The target is a stress-response A/B barrel domain-containing protein from Microbacteriaceae.

Target sequence: MYTVVEHWTPTQLFIEASAQERESLFGKVGAAMPQLQAAGVTCLGWGRAQAAPNSTEHDWIAVWQMTSTAAVAEFFEAVAAAGWYDYFDQVNTLSELVPVPDALGQLMSV

Starting minibinder sequence: SLEDTPADQLTLEEVQKRRLYRLLAEARERRAAARAAAEPGGPTAGMTPGFVRQILRQAERLARQGVISQAELESIRAFFSQ

A model of the two together, with the target as the first chain:
């Protein structure tokens, strides 16, 4: 099980894009979702980033889970194919989550 | 080769390395197309700042992890600055 957290902010290209261009981009996103689900990609949700201590600099997050490395590959291929990164300044976190005691043990070794 | 290996047989690092190389290939295609169309724009002709930024961030992360070399990272940086 792999976890991806996307953090993004609209670029000038997205801000200047027409409603039709934005709808075209979002249509590609919507069209990719069934294939991603079949590959083992689950969307947990998208959200506006709220103020928090040591907040992300980005305006939005999305959280996803994936059942295999093949699903991870298919996910990032789909995001790039949609042209998402032309429109959004984005950073990604990719991880295989472990139980907290295992993570603490790893941290003791750094 | 990474391009020929099924993704379920790759590590996460290898999946991301392959993604980087595919993005670099697309960057080369976009720049060549822009230059063939006589478009101004220098080393990032045909590319948005967001597209360039994602490639550089990916390359920097993979270099920090030892997945690509520092020399390879500098070659990628040079592609976008020259």

All structures and outcomes described here are predicted by a model, and none has been checked in the laboratory.

## Trial 1: Position 12

With alanine in place of Leu12, in the binder's first helix, predicted binding is reduced. In the starting design, the parent for this trial, the leucine nestles against the target's Tyr2, Val72 and Leu94. Alanine's lone methyl group is probably too small to cover this hydrophobic patch, although the model cannot place the variant reliably enough to show its contacts. Leu12 stays.

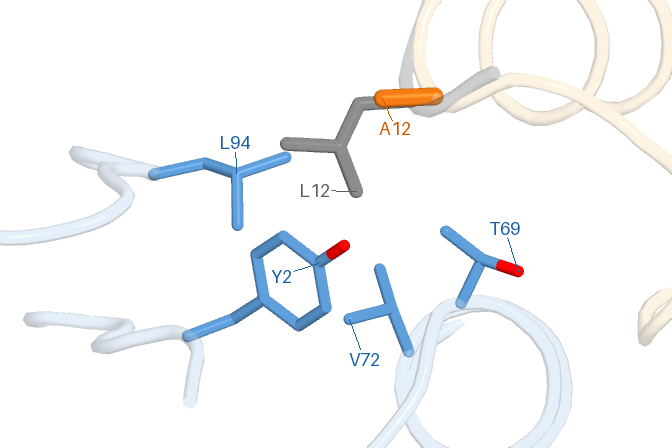
Alanine in place of Leu12, overlaid on the parent's pose, with the old side chain gray, the new one orange, and target Tyr2, Thr69, Val72 and Leu94 blue. These views use one predicted model apiece and draw its polar contacts as dashes; the text counts only contacts that most of the models share.

## Trial 2: Position 19

Glutamine in place of Arg19, also in the binder's first helix, makes the modelled interaction stronger. The arginine lies against target Phe76 and Glu77. Glutamine keeps both contacts and adds a hydrogen bond to the Phe76 backbone. The arginine forms no salt bridge despite the neighbouring glutamate, so a shorter, neutral side chain may simply fit better. This variant becomes the parent.

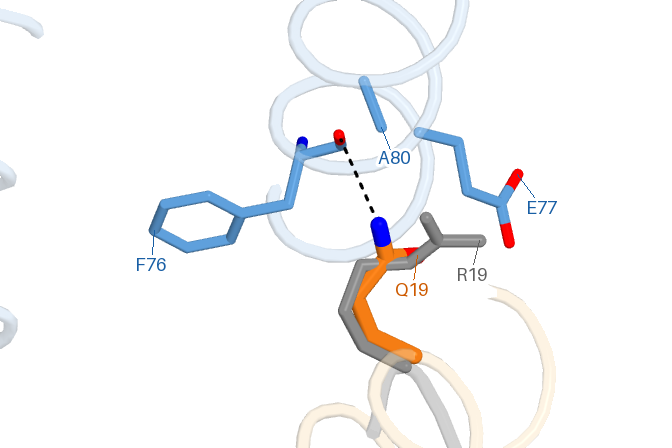
Glutamine in place of Arg19, with target Phe76, Glu77 and Ala80.

## Trial 3: Positions 10, 16, 50 and 54

The binder takes histidine in place of Leu10, valine in place of Gln16, phenylalanine in place of Gly50 and glutamate in place of Gln54. Computed binding goes down.

In the parent, the loop backbone at Leu10 hydrogen-bonds to target Thr69, and Gln16 in the first helix rests on target Phe76 and Leu94. In the second helix, Gly50 grazes target Tyr85 and Gln54 leans on it. The variant has no dependable bound structure. A bulky ring at position 50 could crowd the interface, but no single change can be blamed, and all are dropped.

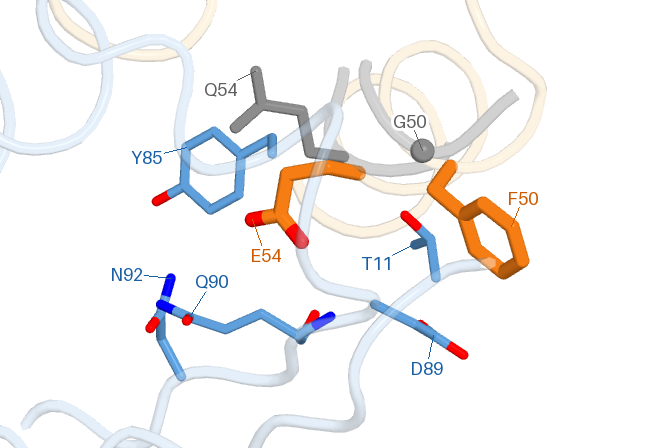
Phenylalanine in place of Gly50 and glutamate in place of Gln54, with target Thr11, Tyr85, Asp89, Gln90 and Asn92.

## Trial 4: Positions 10, 11, 16 and 57

A binder with methionine in place of Leu10, isoleucine in place of Thr11, leucine in place of Gln16 and glutamine in place of Arg57 is less likely to bind, by the model.

The parent's loop residues Leu10 and Thr11 sit by target Thr69, and its Gln16 meets target Phe76 and Leu94. Its Arg57, in the second helix, engages a target strand through a salt bridge to Asp89, a hydrogen bond to the Gln90 backbone and contact with Val91. The variant's placement is too uncertain to tell which interactions suffer. The parent is kept.

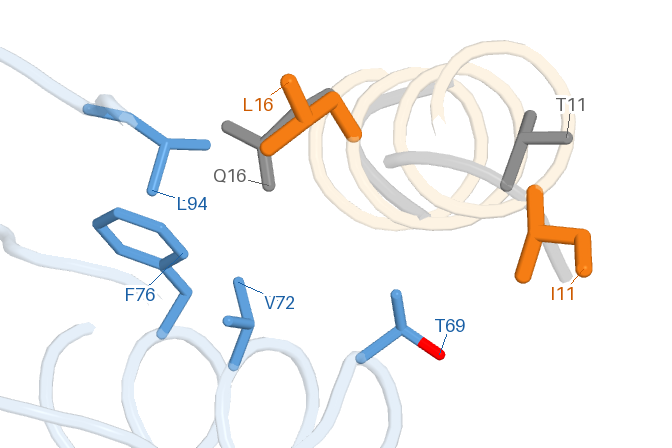
Leucine in place of Gln16 and isoleucine in place of binder Thr11, with target Thr69, Val72, Phe76 and Leu94.

## Trial 5: Position 53

Histidine in place of Arg53, in the binder's second helix, leaves predicted binding essentially unchanged. The arginine lies along target Asp89 and forms a salt bridge with it, whereas histidine makes no lasting contact. The bridge appears dispensable, perhaps because binder Arg57 pairs with the same aspartate. With nothing gained, Arg53 remains.

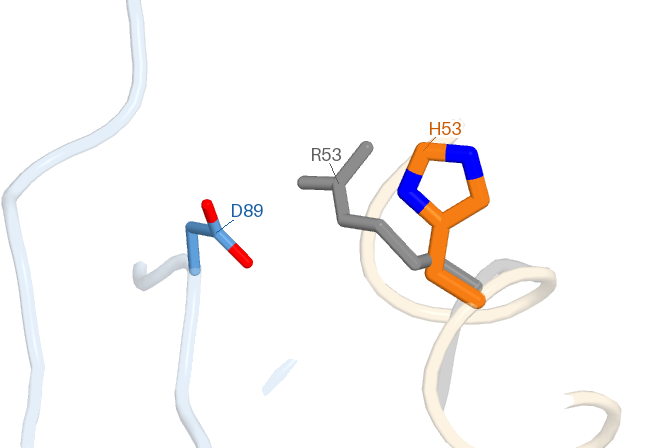
Histidine in place of Arg53, with target Asp89.

## Trial 6: Position 57

With glutamate in place of the binder's Arg57, the modelled interaction gets weaker. The salt bridge to target Asp89 and the hydrogen bond to target Gln90 disappear, leaving only glancing contact with target Gln90 and Val91. A negative charge near the aspartate probably adds repulsion. Farther away, binder Leu12 loses a contact with target Thr69, and binder Gln16 loses target Phe76, suggesting that the whole binder shifts. The change is discarded.

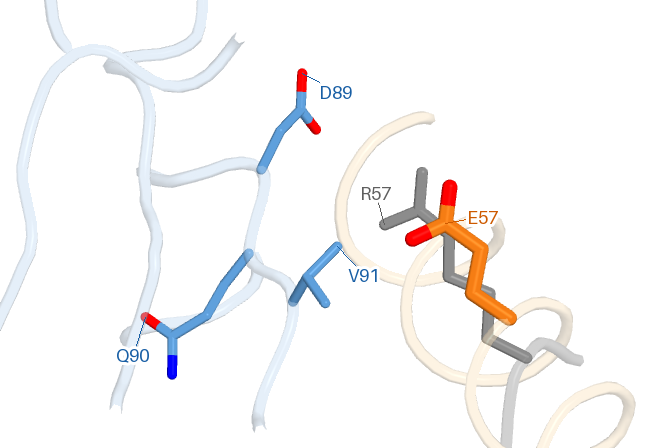
Glutamate in place of Arg57, with target Asp89, Gln90 and Val91.

## Trial 7: Position 18

Proline in place of Arg18, within the binder's first helix, sends computed binding sharply down. The parent's arginine forms a salt bridge with target Glu77, while the model finds no convincing arrangement for the variant. Proline has neither the charge nor the backbone amide hydrogen that a helix relies on, so it probably distorts the helix as well as removing the bridge. Arg18 is retained.

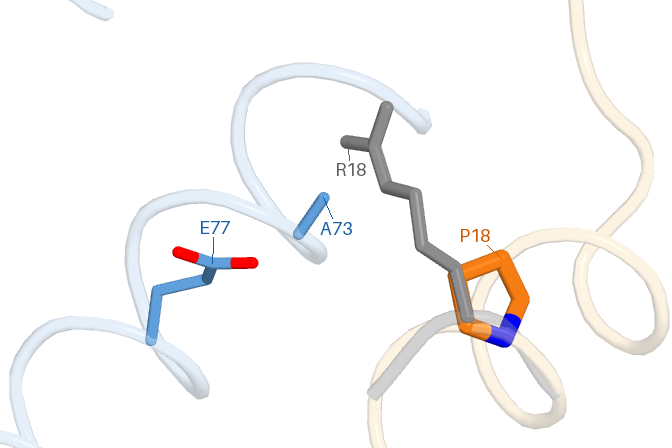
Proline in place of Arg18, with target Ala73 and Glu77.

## Trial 8: Position 18 again

When the binder has histidine in place of Arg18, predicted binding is reduced. Shorter and mostly uncharged, histidine loses the bridge to target Glu77 and finds no stable substitute. Binder Ala7 also comes away from target Ala70, and binder Leu12 from target Thr69 and Val72. The penalty is milder than with proline, plausibly because a helix can accommodate histidine. The parent stands.

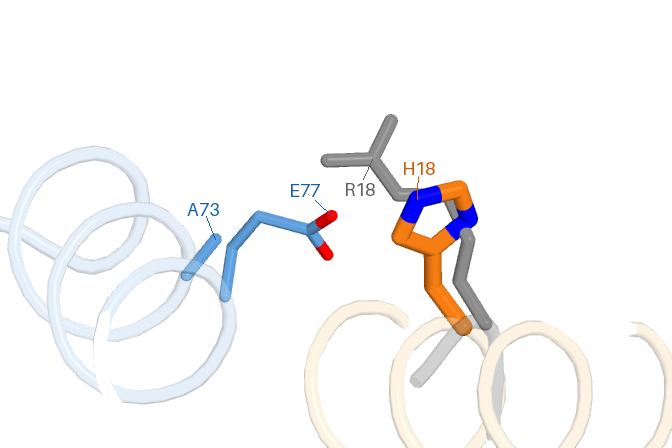
Histidine in place of Arg18, with target Ala73 and Glu77.

## Trial 9: Position 51

Leucine in place of Phe51, in the second helix, makes the binder less likely to bind, by the model. Phe51 shares a backbone-to-backbone hydrogen bond with target Tyr85. The leucine lacks this bond and only brushes target Asp86, and binder Gln16 loses touch with target Phe76. Since leucine has the same backbone atoms, the aromatic ring may be what holds this stretch in position. Phe51 stays.

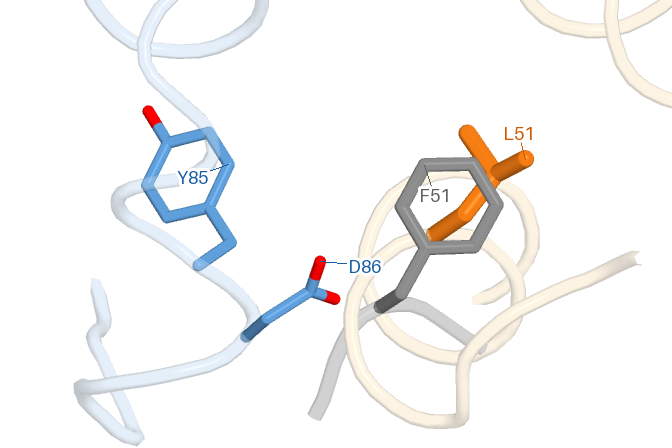
Leucine in place of Phe51, with target Tyr85 and Asp86.

## Trial 10: Position 50

With serine in place of Gly50, early in the binder's second helix, the modelled interaction gets much stronger. Glycine only skims target Tyr85. Serine hydrogen-bonds to the backbone of target Tyr85 and Asp86 and sits against target Asp89. Its small hydroxyl-bearing side chain seems well suited to reaching the target's main chain without pushing the proteins apart. The new parent carries both Gln19 and Ser50.

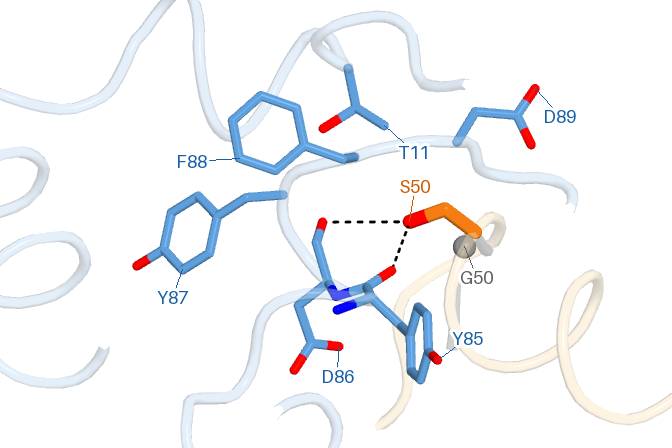
Serine in place of Gly50, with target Thr11, Tyr85, Asp86, Tyr87, Phe88 and Asp89.

## Trial 11: Position 33

Glutamate in place of Ala33, in the binder's first helix, leaves computed binding about level. Neither residue has a persistent contact with the target, which probably explains why the added charge matters so little. The parent keeps its alanine.

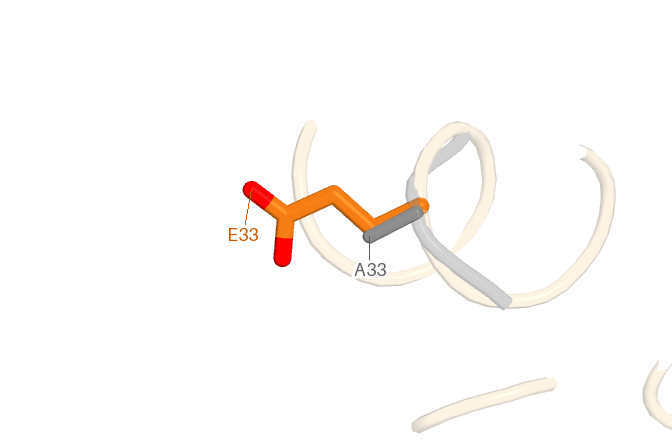
Glutamate in place of Ala33, with no target residue near enough to draw.

## Trial 12: Position 19 again

With asparagine in place of the binder's Gln19, predicted binding is about the same. Glutamine touches target Phe76 and hydrogen-bonds to its backbone, while asparagine, one carbon shorter, only just reaches target Phe76 and Glu77. The hydrogen bond therefore seems to be worth little, and the gain in trial 2 may owe more to removing the long arginine. Gln19 is kept.

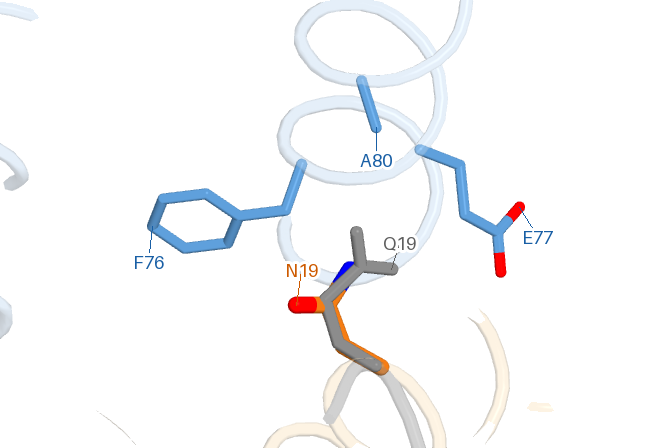
Asparagine in place of Gln19, with target Phe76, Glu77 and Ala80.

## Trial 13: Positions 18, 50, 53 and 57

This binder has glutamate in place of Arg18, glycine in place of Ser50, glycine in place of Arg53 and proline in place of Arg57. The modelled interaction gets much weaker.

Position 50 gives up its hydrogen bonds and merely grazes target Tyr85 and Phe88. Positions 53 and 57 both disengage, leaving target Asp89 without their salt bridges, and position 18 loses a faint contact with target Ala73. Binder Gln16 also leaves target Phe76, and binder Gln19 loses its hydrogen bond there. Trial 10 suggests that removing the serine is costly in itself, and glycine and proline may further destabilize the second helix. Nothing is carried forward.

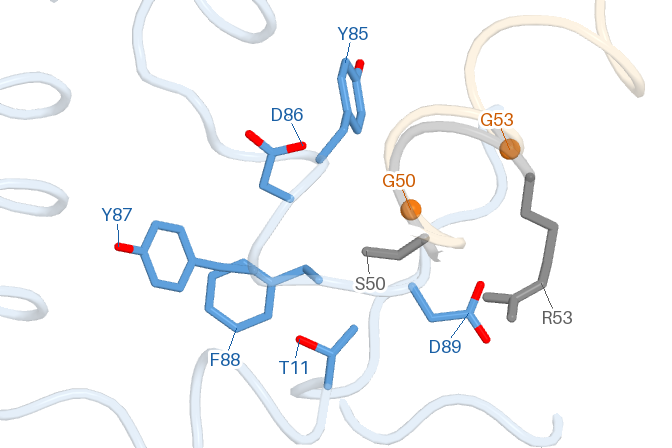
Glycine in place of both Ser50 and Arg53, with target Thr11 and Tyr85 through Asp89.

## Trial 14: Positions 16, 33, 54 and 58

The binder takes methionine in place of Gln16, glutamate in place of Ala33, tyrosine in place of Gln54 and phenylalanine in place of Gln58. Computed binding goes up.

Met16 meets the same target residues as glutamine, Phe76 and Leu94, but offers them a nonpolar surface. Tyr54 still lies against target Tyr85 and adds hydrogen bonds to it and to target Asn92. Positions 33 and 58 have no regular contact before or after, and binder Arg57 loses its hydrogen bond to target Gln90. Met16 and Tyr54 are the likeliest contributors, though neither is tested alone. All four changes enter the parent.

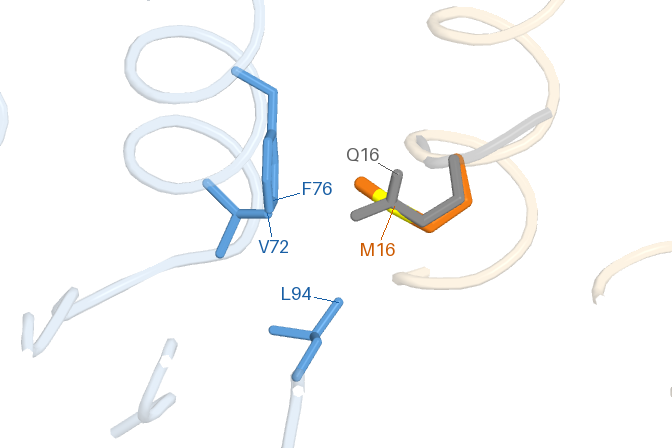
Methionine in place of Gln16, with target Val72, Phe76 and Leu94.

## Trial 15: Position 23

Threonine in place of Leu23, in the binder's first helix, reduces predicted binding. Locally, only a light touch on target Ala80 is lost. In the other helix, however, Tyr54 loses its hydrogen bonds to target Tyr85 and Asn92, and Ser50 trades the backbone of target Asp86 for that of target Phe88. The leucine may help align the binder's helices, a job less suited to a small, polar residue. Leu23 remains.

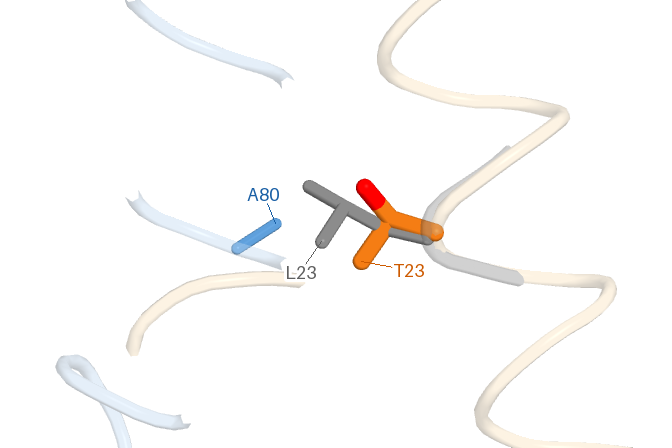
Threonine in place of Leu23, with target Ala80.

## Trial 16: Position 57 again

With lysine in place of Arg57, the binder is about as likely to bind as its parent, by the model. Lysine maintains neither the salt bridge to target Asp89 nor the contact with target Val91, though binder Ser50 gains contact with that aspartate. Arginine's own contacts thus look replaceable, and the glutamate penalty in trial 6 may chiefly reflect charge reversal. The parent retains arginine.

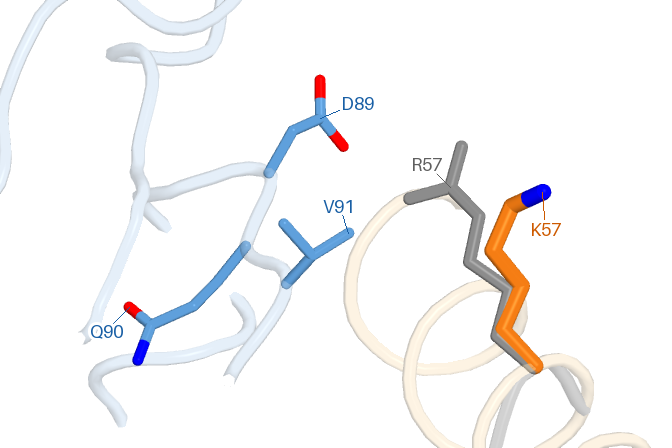
Lysine in place of Arg57, with target Asp89, Gln90 and Val91.

## Trial 17: Position 18 revisited

Tyrosine in place of the binder's Arg18 brings computed binding down. In this parent the arginine only grazes target Ala73, and tyrosine makes similarly slight contact with target Glu77. Binder Val15 even gains contact with target Thr69, and binder Gln19 a hydrogen bond to target Glu77. These contacts do not explain the decline, and the change is dropped.

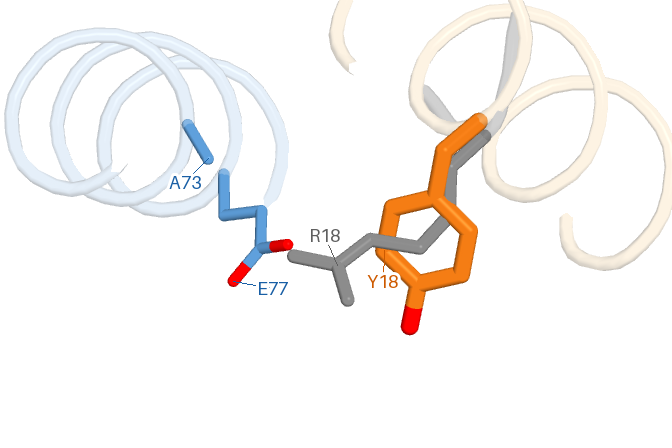
Tyrosine in place of Arg18, with target Ala73 and Glu77.

## Trial 18: Positions 7, 12, 19 and 54

The binder has glutamate in place of Ala7, isoleucine in place of Leu12, valine in place of Gln19 and methionine in place of Tyr54. Predicted binding is greatly reduced.

Glu7 preserves the loop's contacts with target Thr69 and Ala70 but brings a negative charge close to target Glu77. Ile12 still covers the hydrophobic patch and, like binder Val15, picks up target Thr69. Val19 meets target Ala73 instead of Phe76. Met54 stays against target Tyr85 without tyrosine's hydrogen bonds. Repulsion and the missing bonds are plausible causes, but cannot be separated here. The parent is kept.

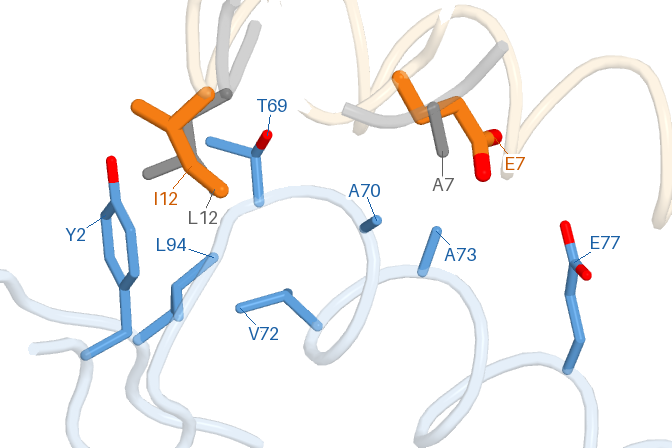
Isoleucine in place of Leu12 and glutamate in place of Ala7, with target Tyr2, Thr69, Ala70, Val72, Ala73, Glu77 and Leu94.

## The resulting design

The best design overall comes from trial 14, and its predicted binding is greatly improved over the start. It carries Met16, Gln19, Glu33, Ser50, Tyr54 and Phe58, and the model is confident in its interface.

Final sequence: SLEDTPADQLTLEEVMKRQLYRLLAEARERRAEARAAAEPGGPTAGMTPSFVRYILRFAERLARQGVISQAELESIRAFFSQ

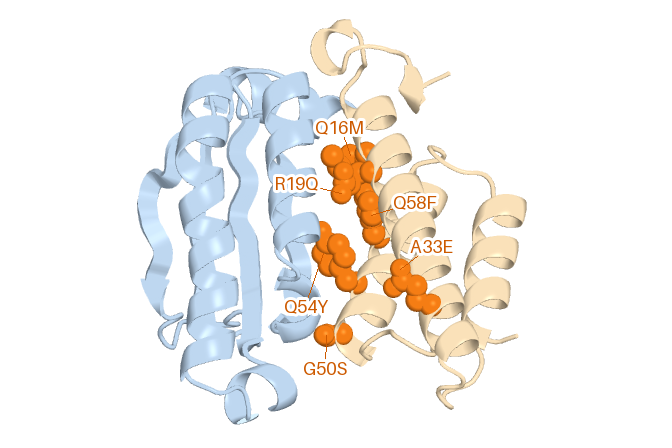
The final complex, with the target pale blue, the binder pale orange, and side chains that differ from the start as orange spheres.

## What this target wants

On the binder's first helix, the predictions favor substantial nonpolar side chains: leucine at 12 against target Tyr2, Val72 and Leu94, and possibly methionine at 16 against target Phe76 and Leu94. At 19, they favor a neutral amide. On the second helix, the clearest preference is serine at 50, bonding to the backbone of target Tyr85 and Asp86, supported by phenylalanine at 51 and probably tyrosine at 54.

Around these positions, binder Arg22 pairs with target Glu77, binder Arg30 with target Asp86, and binder Arg53 and Arg57 with target Asp89. Either bridge to Asp89 appears expendable on its own. The binder's loops add hydrogen bonds from the backbone at 7 and 10 to target Thr69, and from Thr48 to target Asp86.

The predictions also favor keeping binder Arg18 and Leu23, despite their slight contacts in the final design. They argue against shrinking Leu12, putting proline inside a helix, and placing negative charge near the target's acidic residues, as at binder position 57 and perhaps 7.